# Antibody Fv swaps against a Bacteroidota DsrE/DsrF/DrsH-like protein

The target was a DsrE/DsrF/DrsH-like family protein from Bacteroidota: MKNILAGVILAFSFFSSYSQDTNQKIIIDVTSTNFKVYQSVLLTLKIMTKSHPNTQFDVIAYGEAVPMMMKNQSVVANKILKYKNNSNVTFTACEVSMSLFNIKREQLLDGVLTVENAIDDIVKKQEKGWGYIKSGG

The starting Fv, with heavy (HC) and light (LC) chains each numbered sequentially: VH: QVQLVQSGAEVKKPGASVKVSCKASGYTFTDYLIHWVRQAPGQGLEWVGWIVPGEGAPFYAQKFRGRVTMTRDTSISTAYMELSRLRSDDTAVYYCARDDLSSRDVYLDYWGRGTLVTVSS VL: QAVLTQPPSVSGAPGQRVTISCTGSSSNIGGGDSVHWYQQLPGTAPKLLIYGDNERPSGVPDRFSGSKSGTSASLAITGLQAEDEADYYCQSWEVGLKQVVFGGGTQLTVL

Structure prediction before any mutation:
């Protein structure tokens, strides 16, 4: 069985341990080129936003995963766009990765944010108490 | 094409348990939630819960928590709902229905035909 | 009482227009959760009719339409036909209960 489902279970188990439904904040780390991983992220968001409506999620794509966030290349583009008006869900691309792969900001989906360095941003968020999930695959 | 084939009607006595099955075909079983929804005679639709088929993680409506168990067997693309300590007001048609896991919205795009469960002494 | 409120019945003549309301609250329809509609013909399982407030699945005629405003949603049926005689249910997600919720249903009679 693929690790995509294991990633969802870990997310549920982790959030169940924090079951107070307070202002939790979660990073979802994406580096995979496997489009099944992108679909697994959407599955996690569907389940978790319904079961934990006050939790904030930041989906951070970096390395070769930046195409997840791109207008004409993402296999999940239309599904990401459905979250555009949900203030508890953000999708973020790494500027270092974009520069490395010659990806311009205008190629990103509407509403996708950027951070200068995803690894640095992830570490800083964890120091501020964000939970962390690596979306596997 | 897409099918959700449910097990046949059941007649049970109060205090017993019932297990209803829902066999899926025509799509990738693990890409969709399976919901269970019931309808008492002459009444409206009542949500019982869902199961995430890949991991087997259920999520139950509060009214049924403690009496319902949802499971699945991915090797035969089949979901199950078991309801215990049956009462006469559990008499209903029990439907399974699927919900696209990658969609933000929770809606039931395909329904089984239903399984009538009758609870009588 | 019901989280989503629908009129118990509506009626119309063939060719006419009817609407079915679905009234919720800020914790479901008013909080940005979509409204979905199901048609249940007599003796059959429910069938998805409208999803995402106003989207029609393939095979649903365009005389069925959905809309949402504030805490309420509406299903409109134009060019009413005898085969539209059915029960109609709205559905949303209720944040406070963390549950799928259905309206009580509306029985449409075609006179």
């Amino acid at each position: 069985m693929k690790n995509i489902l294991a990633g969802v279970i870990l997310a549920f188990s982790f959030f169940s341990s924090y079951s107070q439904d307070t202002n939790q904040k979660i990073i979802i780390d994406v580096t995979s080129t496997n489009f099944k991983v992108y679909q697994s992220v959407l599955l996690t968001l569907k389940i978790m936003t319904k079961s934990h409506p006050n939790t904030q999620f930041d989906v951070i794509a970096y390395g070769e995963a930046v195409p997840m966030m791109m207008k004409n290349q993402s296999v999940v583009a239309n599904k990401i766009l459905k979250y555009k008006n949900n203030s508890n869900v953000t999708f973020t691309a790494c500027e270092v990765s974009m520069s490395l792969f010659n990806i311009k900001r205008e190629q990103l989906l509407d509403g996708v944010l950027t951070v200068e360095n995803a690894i640095d941003d992830i570490v800083k968020k964890q120091e501020k108490g964000w939970g962390y999930i690596k979306s596997g695959g | 094409q897409v099918q959700l084939v449910q097990s046949g009607a059941e007649v049970k006595k109060p205090g017993a348990s019932v297990k209803v099955s829902c066999k899926a075909s025509g799509y990738t079983f693990t890409d969709y939630l399976i919901h269970w929804v019931r309808q008492a005679p002459g009444q409206g639709l009542e949500w019982v819960g869902w199961i995430v088929p890949g991991e087997g993680a259920p999520f139950y409506a509060q009214k049924f928590r403690g009496r319902v168990t949802m499971t699945r067997d991915t090797s035969i693309s089949t979901a199950y709902m078991e309801l215990s300590r049956l009462r006469s007001d559990d008499t209903a048609v029990y439907y399974c229905a699927r919900d696209d896991l990658s969609s933000r919205d929770v809606y039931l795009d395909y329904w089984g035909r239903g399984t009538l469960v009758t609870v009588s002494s | 009482q019901a989280v989503l409120t629908q009129p118990p019945s509506v009626s119309g003549a063939p060719g006419q227009r009817v609407t079915i309301s679905c009234t919720g609250s800020s914790s479901n329809i008013g909080g940005g959760d979509s409204v979905h509609w199901y048609q249940q013909l007599p003796g059959t399982a429910p069938k998805l009719l409208i999803y995402g407030d106003n989207e029609r699945p393939s095979g649903v005629p365009d005389r069925f339409s959905g809309s949402k405003s504030g805490t309420s949603a509406s299903l409109a049926i134009t060019g009413l036909q005898a085969e539209d005689e059915a029960d109609y249910y709205c559905q949303s997600w209720e944040v406070g209960l963390k549950q799928v919720v259905f309206g009580g249903g509306t029985q449409l009679t075609v006179l």

All structures and binding effects described here were computed, and none was measured at the bench.

## HC D99E and HC L101F

The first mutant combined two CDR-H3 swaps, HC D99E and HC L101F, and produced a large predicted loss. HC D99 had formed a salt bridge with target K46, while HC L101 lay against L43 and I47 on the same target helix. Both replacements were bigger, so crowding was plausible, but the mutant could not be placed reliably and neither swap could be blamed alone. The starting design remained the parent sequence.

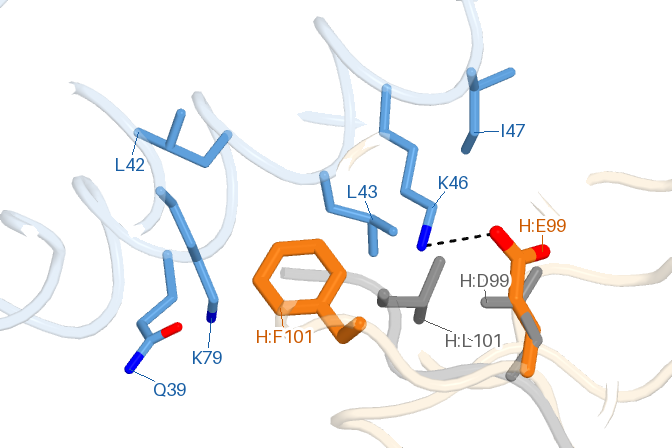
HC D99E and HC L101F near target L43, K46 and I47, with old side chains gray, new ones orange and target residues blue. These views use one predicted model apiece and draw its polar contacts as dashes; the text follows the consensus of the predictions, so the two can differ.

## HC L33K and HC S102G

Pairing HC L33K in CDR-H1 with HC S102G in CDR-H3 also gave a large predicted loss. HC L33 had rested on target I47, and HC S102 had hydrogen-bonded to target K79. Lysine may have brought a charge to a hydrophobic patch, while glycine removed a hydroxyl and may have loosened the loop. No dependable complex emerged, and both swaps were dropped.

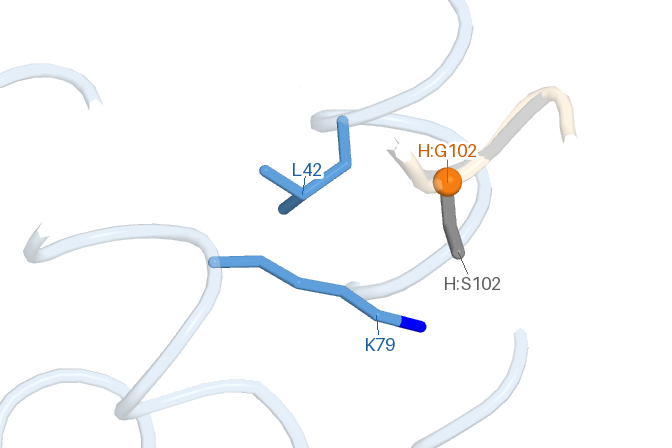
HC S102G overlaid on the parent pose, beside target L42 and K79.

## LC K98T

LC K98T, in CDR-L3, brought a predicted gain and entered the parent sequence. The lysine had leaned on target S51 and hydrogen-bonded to its backbone, whereas threonine only grazed target K50 and S51. HC R104 also came close to the like charge of target K50. These contacts did not explain the gain, although shedding a positive charge near a lysine-rich surface may have helped.

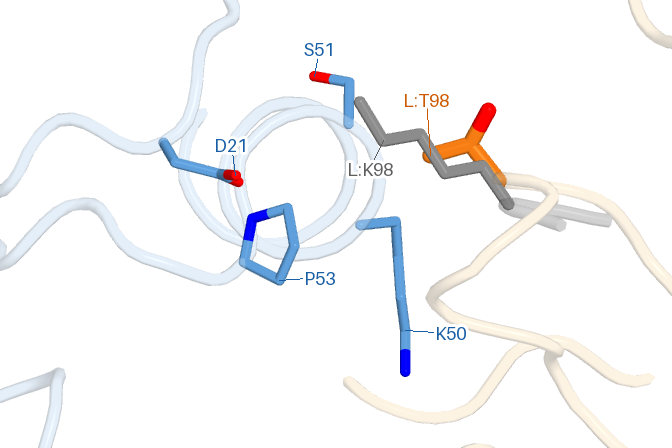
LC K98T with target K50, S51 and P53.

## LC V95F

In the same loop, LC V95F caused a large predicted loss and was set aside. Valine had sat against P53 in a target loop, and with phenylalanine the binding geometry became uncertain. The ring may have been hard to accommodate as this particular parent sat on the target.

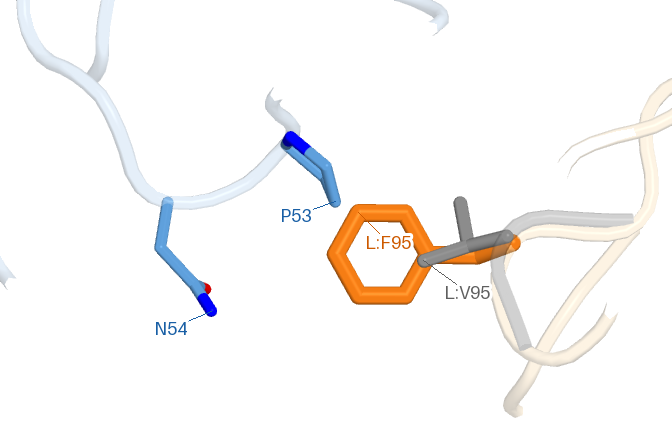
LC V95F superimposed on the parent pose, near target P53 and N54.

## HC L101F

Made without its earlier partner, HC L101F led to a large predicted loss, so leucine stayed. No trustworthy structure showed what became of its contacts with target L43 and I47. Since phenylalanine is also hydrophobic, size or shape was the likelier problem. This swap might have sufficed to spoil the first mutant, leaving the effect of HC D99E unresolved.

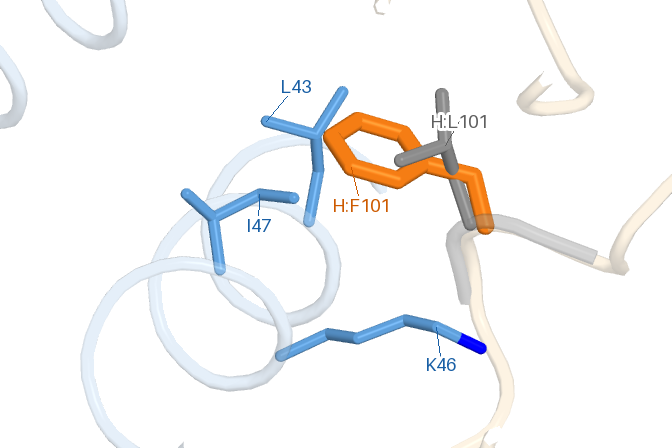
HC L101F laid over the parent pose, with target L43, K46 and I47.

## HC V106Q

The CDR-H3 swap HC V106Q was rejected after a large predicted loss. Valine had pressed against target K50, whose methylene groups offer a nonpolar surface despite the charged tip. The longer, polar glutamine probably suited that surface less well, though its own contacts could not be established.

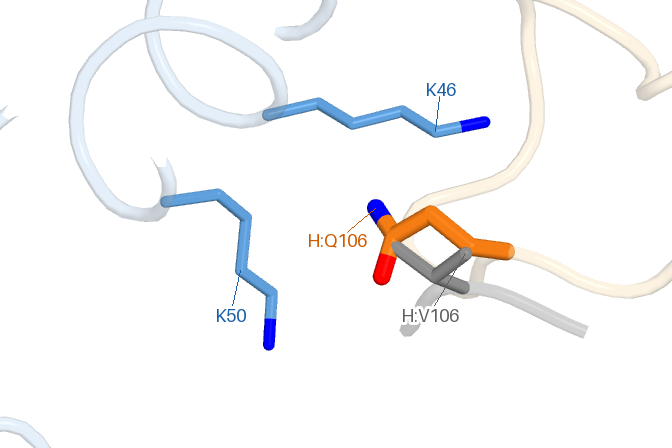
HC V106Q beside target K46 and K50.

## LC W93Q

With LC W93Q in CDR-L3, the predicted loss was again large, and the parent sequence kept tryptophan. Its ring had also lain against target K50. The mutant had no well-defined binding mode, perhaps because glutamine could not supply the broad aromatic face that a lysine side chain often favors.

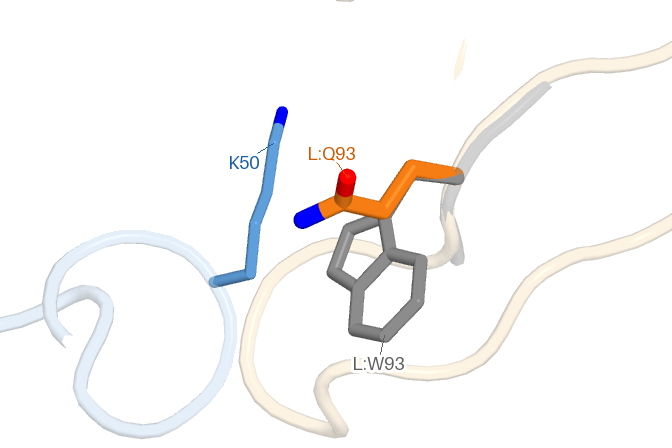
LC W93Q overlaid on the parent pose at target K50.

## HC D31P

HC D31P, in CDR-H1, resulted in a large predicted loss and was discarded. Aspartate had only brushed target Q39, too little contact to explain why the complex became uncertain. Proline restricts the backbone and lacks an amide hydrogen, so it may have distorted the loop.

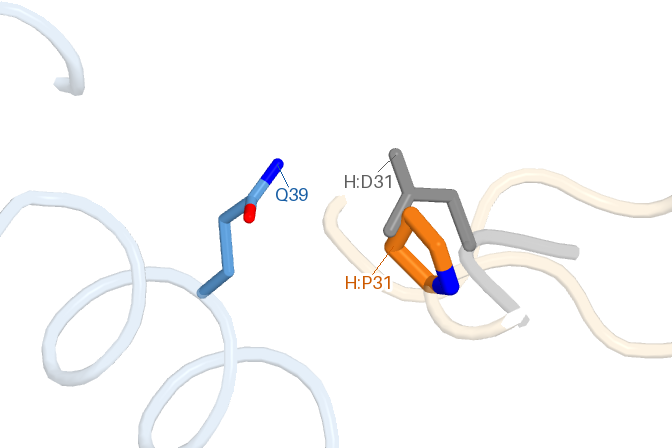
HC D31P next to target Q39.

## HC L101S and HC S103T

Together, the CDR-H3 swaps HC L101S and HC S103T delivered a large predicted gain, and this mutant became the parent sequence. Where leucine had packed against target L43 and I47, serine made only glancing contact with target L42, L43 and K46. HC T103 kept its predecessor's backbone hydrogen bond to target K46 and added another hydrogen bond to that residue.

Elsewhere, HC V52 settled against target L43, HC R104 recovered a hydrogen bond to the target K82 backbone, and HC L33 lost its packing on target I47. A smaller residue at HC 101 may have let the loop seat better, consistent with the phenylalanine result, but neither swap was tested alone.

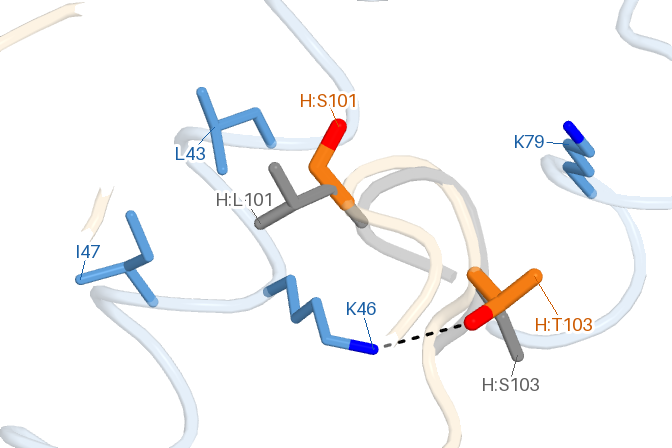
HC L101S and HC S103T among target L43, K46, I47 and K79.

## LC D33I

For LC D33I in CDR-L1, the outcome was a large predicted loss, and aspartate was retained. It had formed a salt bridge with target K50. The mutant's placement was unreliable, but isoleucine presumably left that lysine without its countercharge.

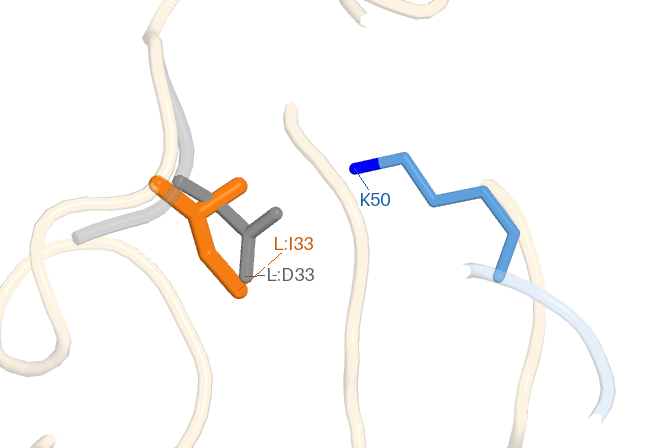
LC D33I superimposed on the parent pose, facing target K50.

## HC R104Y

HC R104Y left predicted binding about the same and was not carried forward. This CDR-H3 arginine had lain against target K82, Y83 and N86, with hydrogen bonds to target N85 and the K82 backbone. Tyrosine kept only the packing on K82 and Y83. Either those hydrogen bonds added little, or the ring and the removal of a positive charge made up for them.

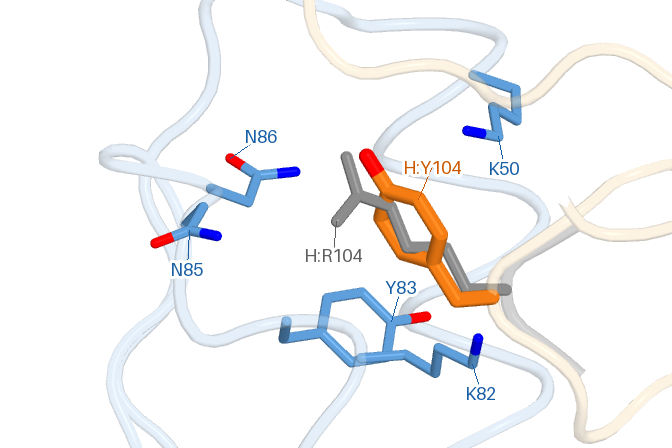
HC R104Y with target K82, Y83, N85 and N86.

## HC S102L

Nearby, HC S102L gave neither a clear predicted gain nor a loss, so serine stayed. Serine had contacted target L42 and K79 and hydrogen-bonded to the latter. Leucine gave up that bond, kept both packing contacts and reached target Q39, which suggested a roughly even trade at a position with room to spare.

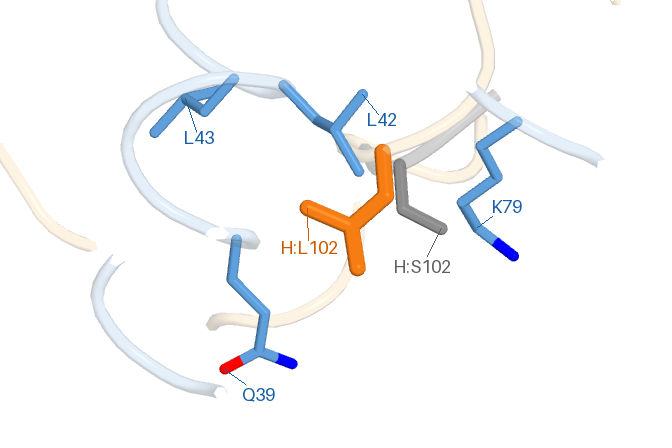
HC S102L near target Q39, L42 and K79, with the parent binder overlaid on the mutant pose.

## LC V95F with HC S101 and HC T103 in place

On the current parent sequence, LC V95F yielded a predicted gain and was adopted. Valine had packed only against target P53, while phenylalanine spanned target K50 and P53. HC R104 and LC W93 each gained a hydrogen bond with target K50, and LC T98 closed in on target S51. In exchange, HC V52 lost its packing on target L43 and I47, as did HC F59 on target S51.

The same swap had earlier caused a large predicted loss, and the two parents differed only at HC 101 and 103. Those changes may have shifted the Fv enough for the ring to fit.

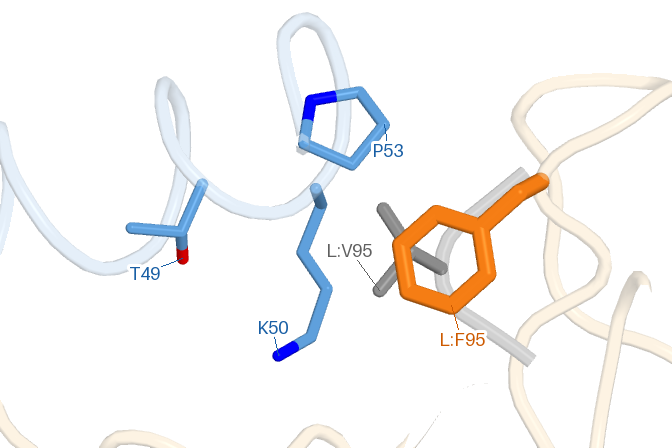
LC V95F beside target T49, K50 and P53.

## LC E55Q

In CDR-L2, LC E55Q incurred a large predicted loss and was not kept. Glutamate had made a salt bridge with target K82, and the mutant gave no convincing complex. Because glutamine is almost the same size and can still form hydrogen bonds, the missing charge was the likeliest cause.

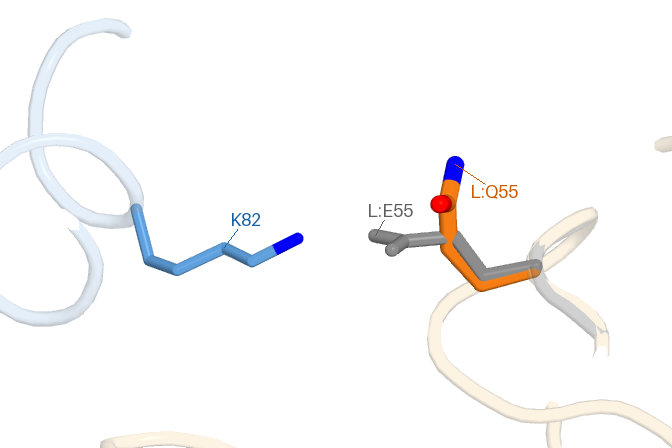
LC E55Q laid over the parent pose at target K82.

## LC F95Y

After LC F95Y, predicted binding was essentially unchanged, and the parent sequence retained phenylalanine. Tyrosine stayed against target P53 but no longer packed on target K50, while HC R104 picked up a hydrogen bond to target N85. The added hydroxyl appeared to be tolerated without benefit.

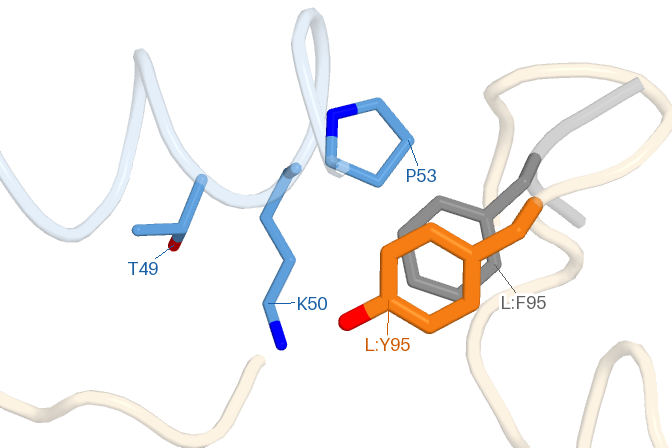
LC F95Y with target T49, K50 and P53.

## HC L101S, HC S103T, LC V95F and LC K98T together

The best design overall carried these four swaps, with a confidently modelled interface and a large predicted gain over the start: VH: QVQLVQSGAEVKKPGASVKVSCKASGYTFTDYLIHWVRQAPGQGLEWVGWIVPGEGAPFYAQKFRGRVTMTRDTSISTAYMELSRLRSDDTAVYYCARDDSSTRDVYLDYWGRGTLVTVSS VL: QAVLTQPPSVSGAPGQRVTISCTGSSSNIGGGDSVHWYQQLPGTAPKLLIYGDNERPSGVPDRFSGSKSGTSASLAITGLQAEDEADYYCQSWEFGLTQVVFGGGTQLTVL

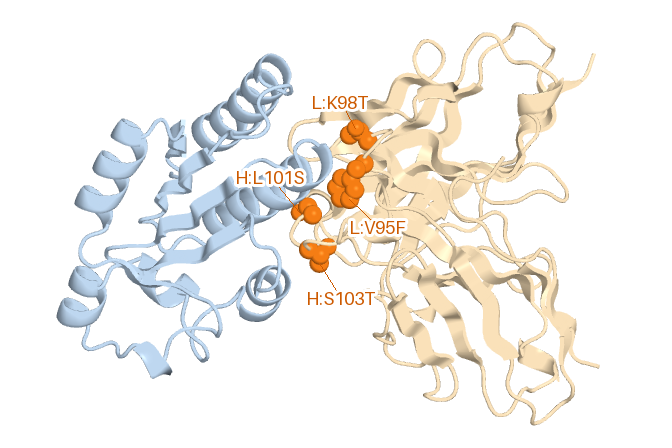
The whole final complex, with the target pale blue, the binder pale orange and the side chains of HC L101S, HC S103T, LC V95F and LC K98T as orange spheres.

The predictions favored a binder built around the target's helical lysines, each met by an acidic side chain. HC D99 paired with target K46, HC D100 with target K79, LC D33 with target K50 and LC E55 with target K82. The CDR-H3 backbone also held target K46 through hydrogen bonds, while the nonpolar HC V106 and aromatic LC W93 packed around target K50.

They also favored a small serine at HC 101 together with threonine at HC 103, and threonine over lysine at LC 98. An aromatic ring at LC 95, against target P53, helped only once that HC pair was present. There was more freedom at HC 102, which accepted serine or leucine, and at HC 104, which accepted arginine or tyrosine.

The changes to avoid, by these predictions, were neutralizing LC D33 or LC E55, replacing HC V106 or LC W93 with polar glutamine, and placing phenylalanine at HC 101 or proline at HC 31. HC L33K and HC S102G were disfavored as a pair.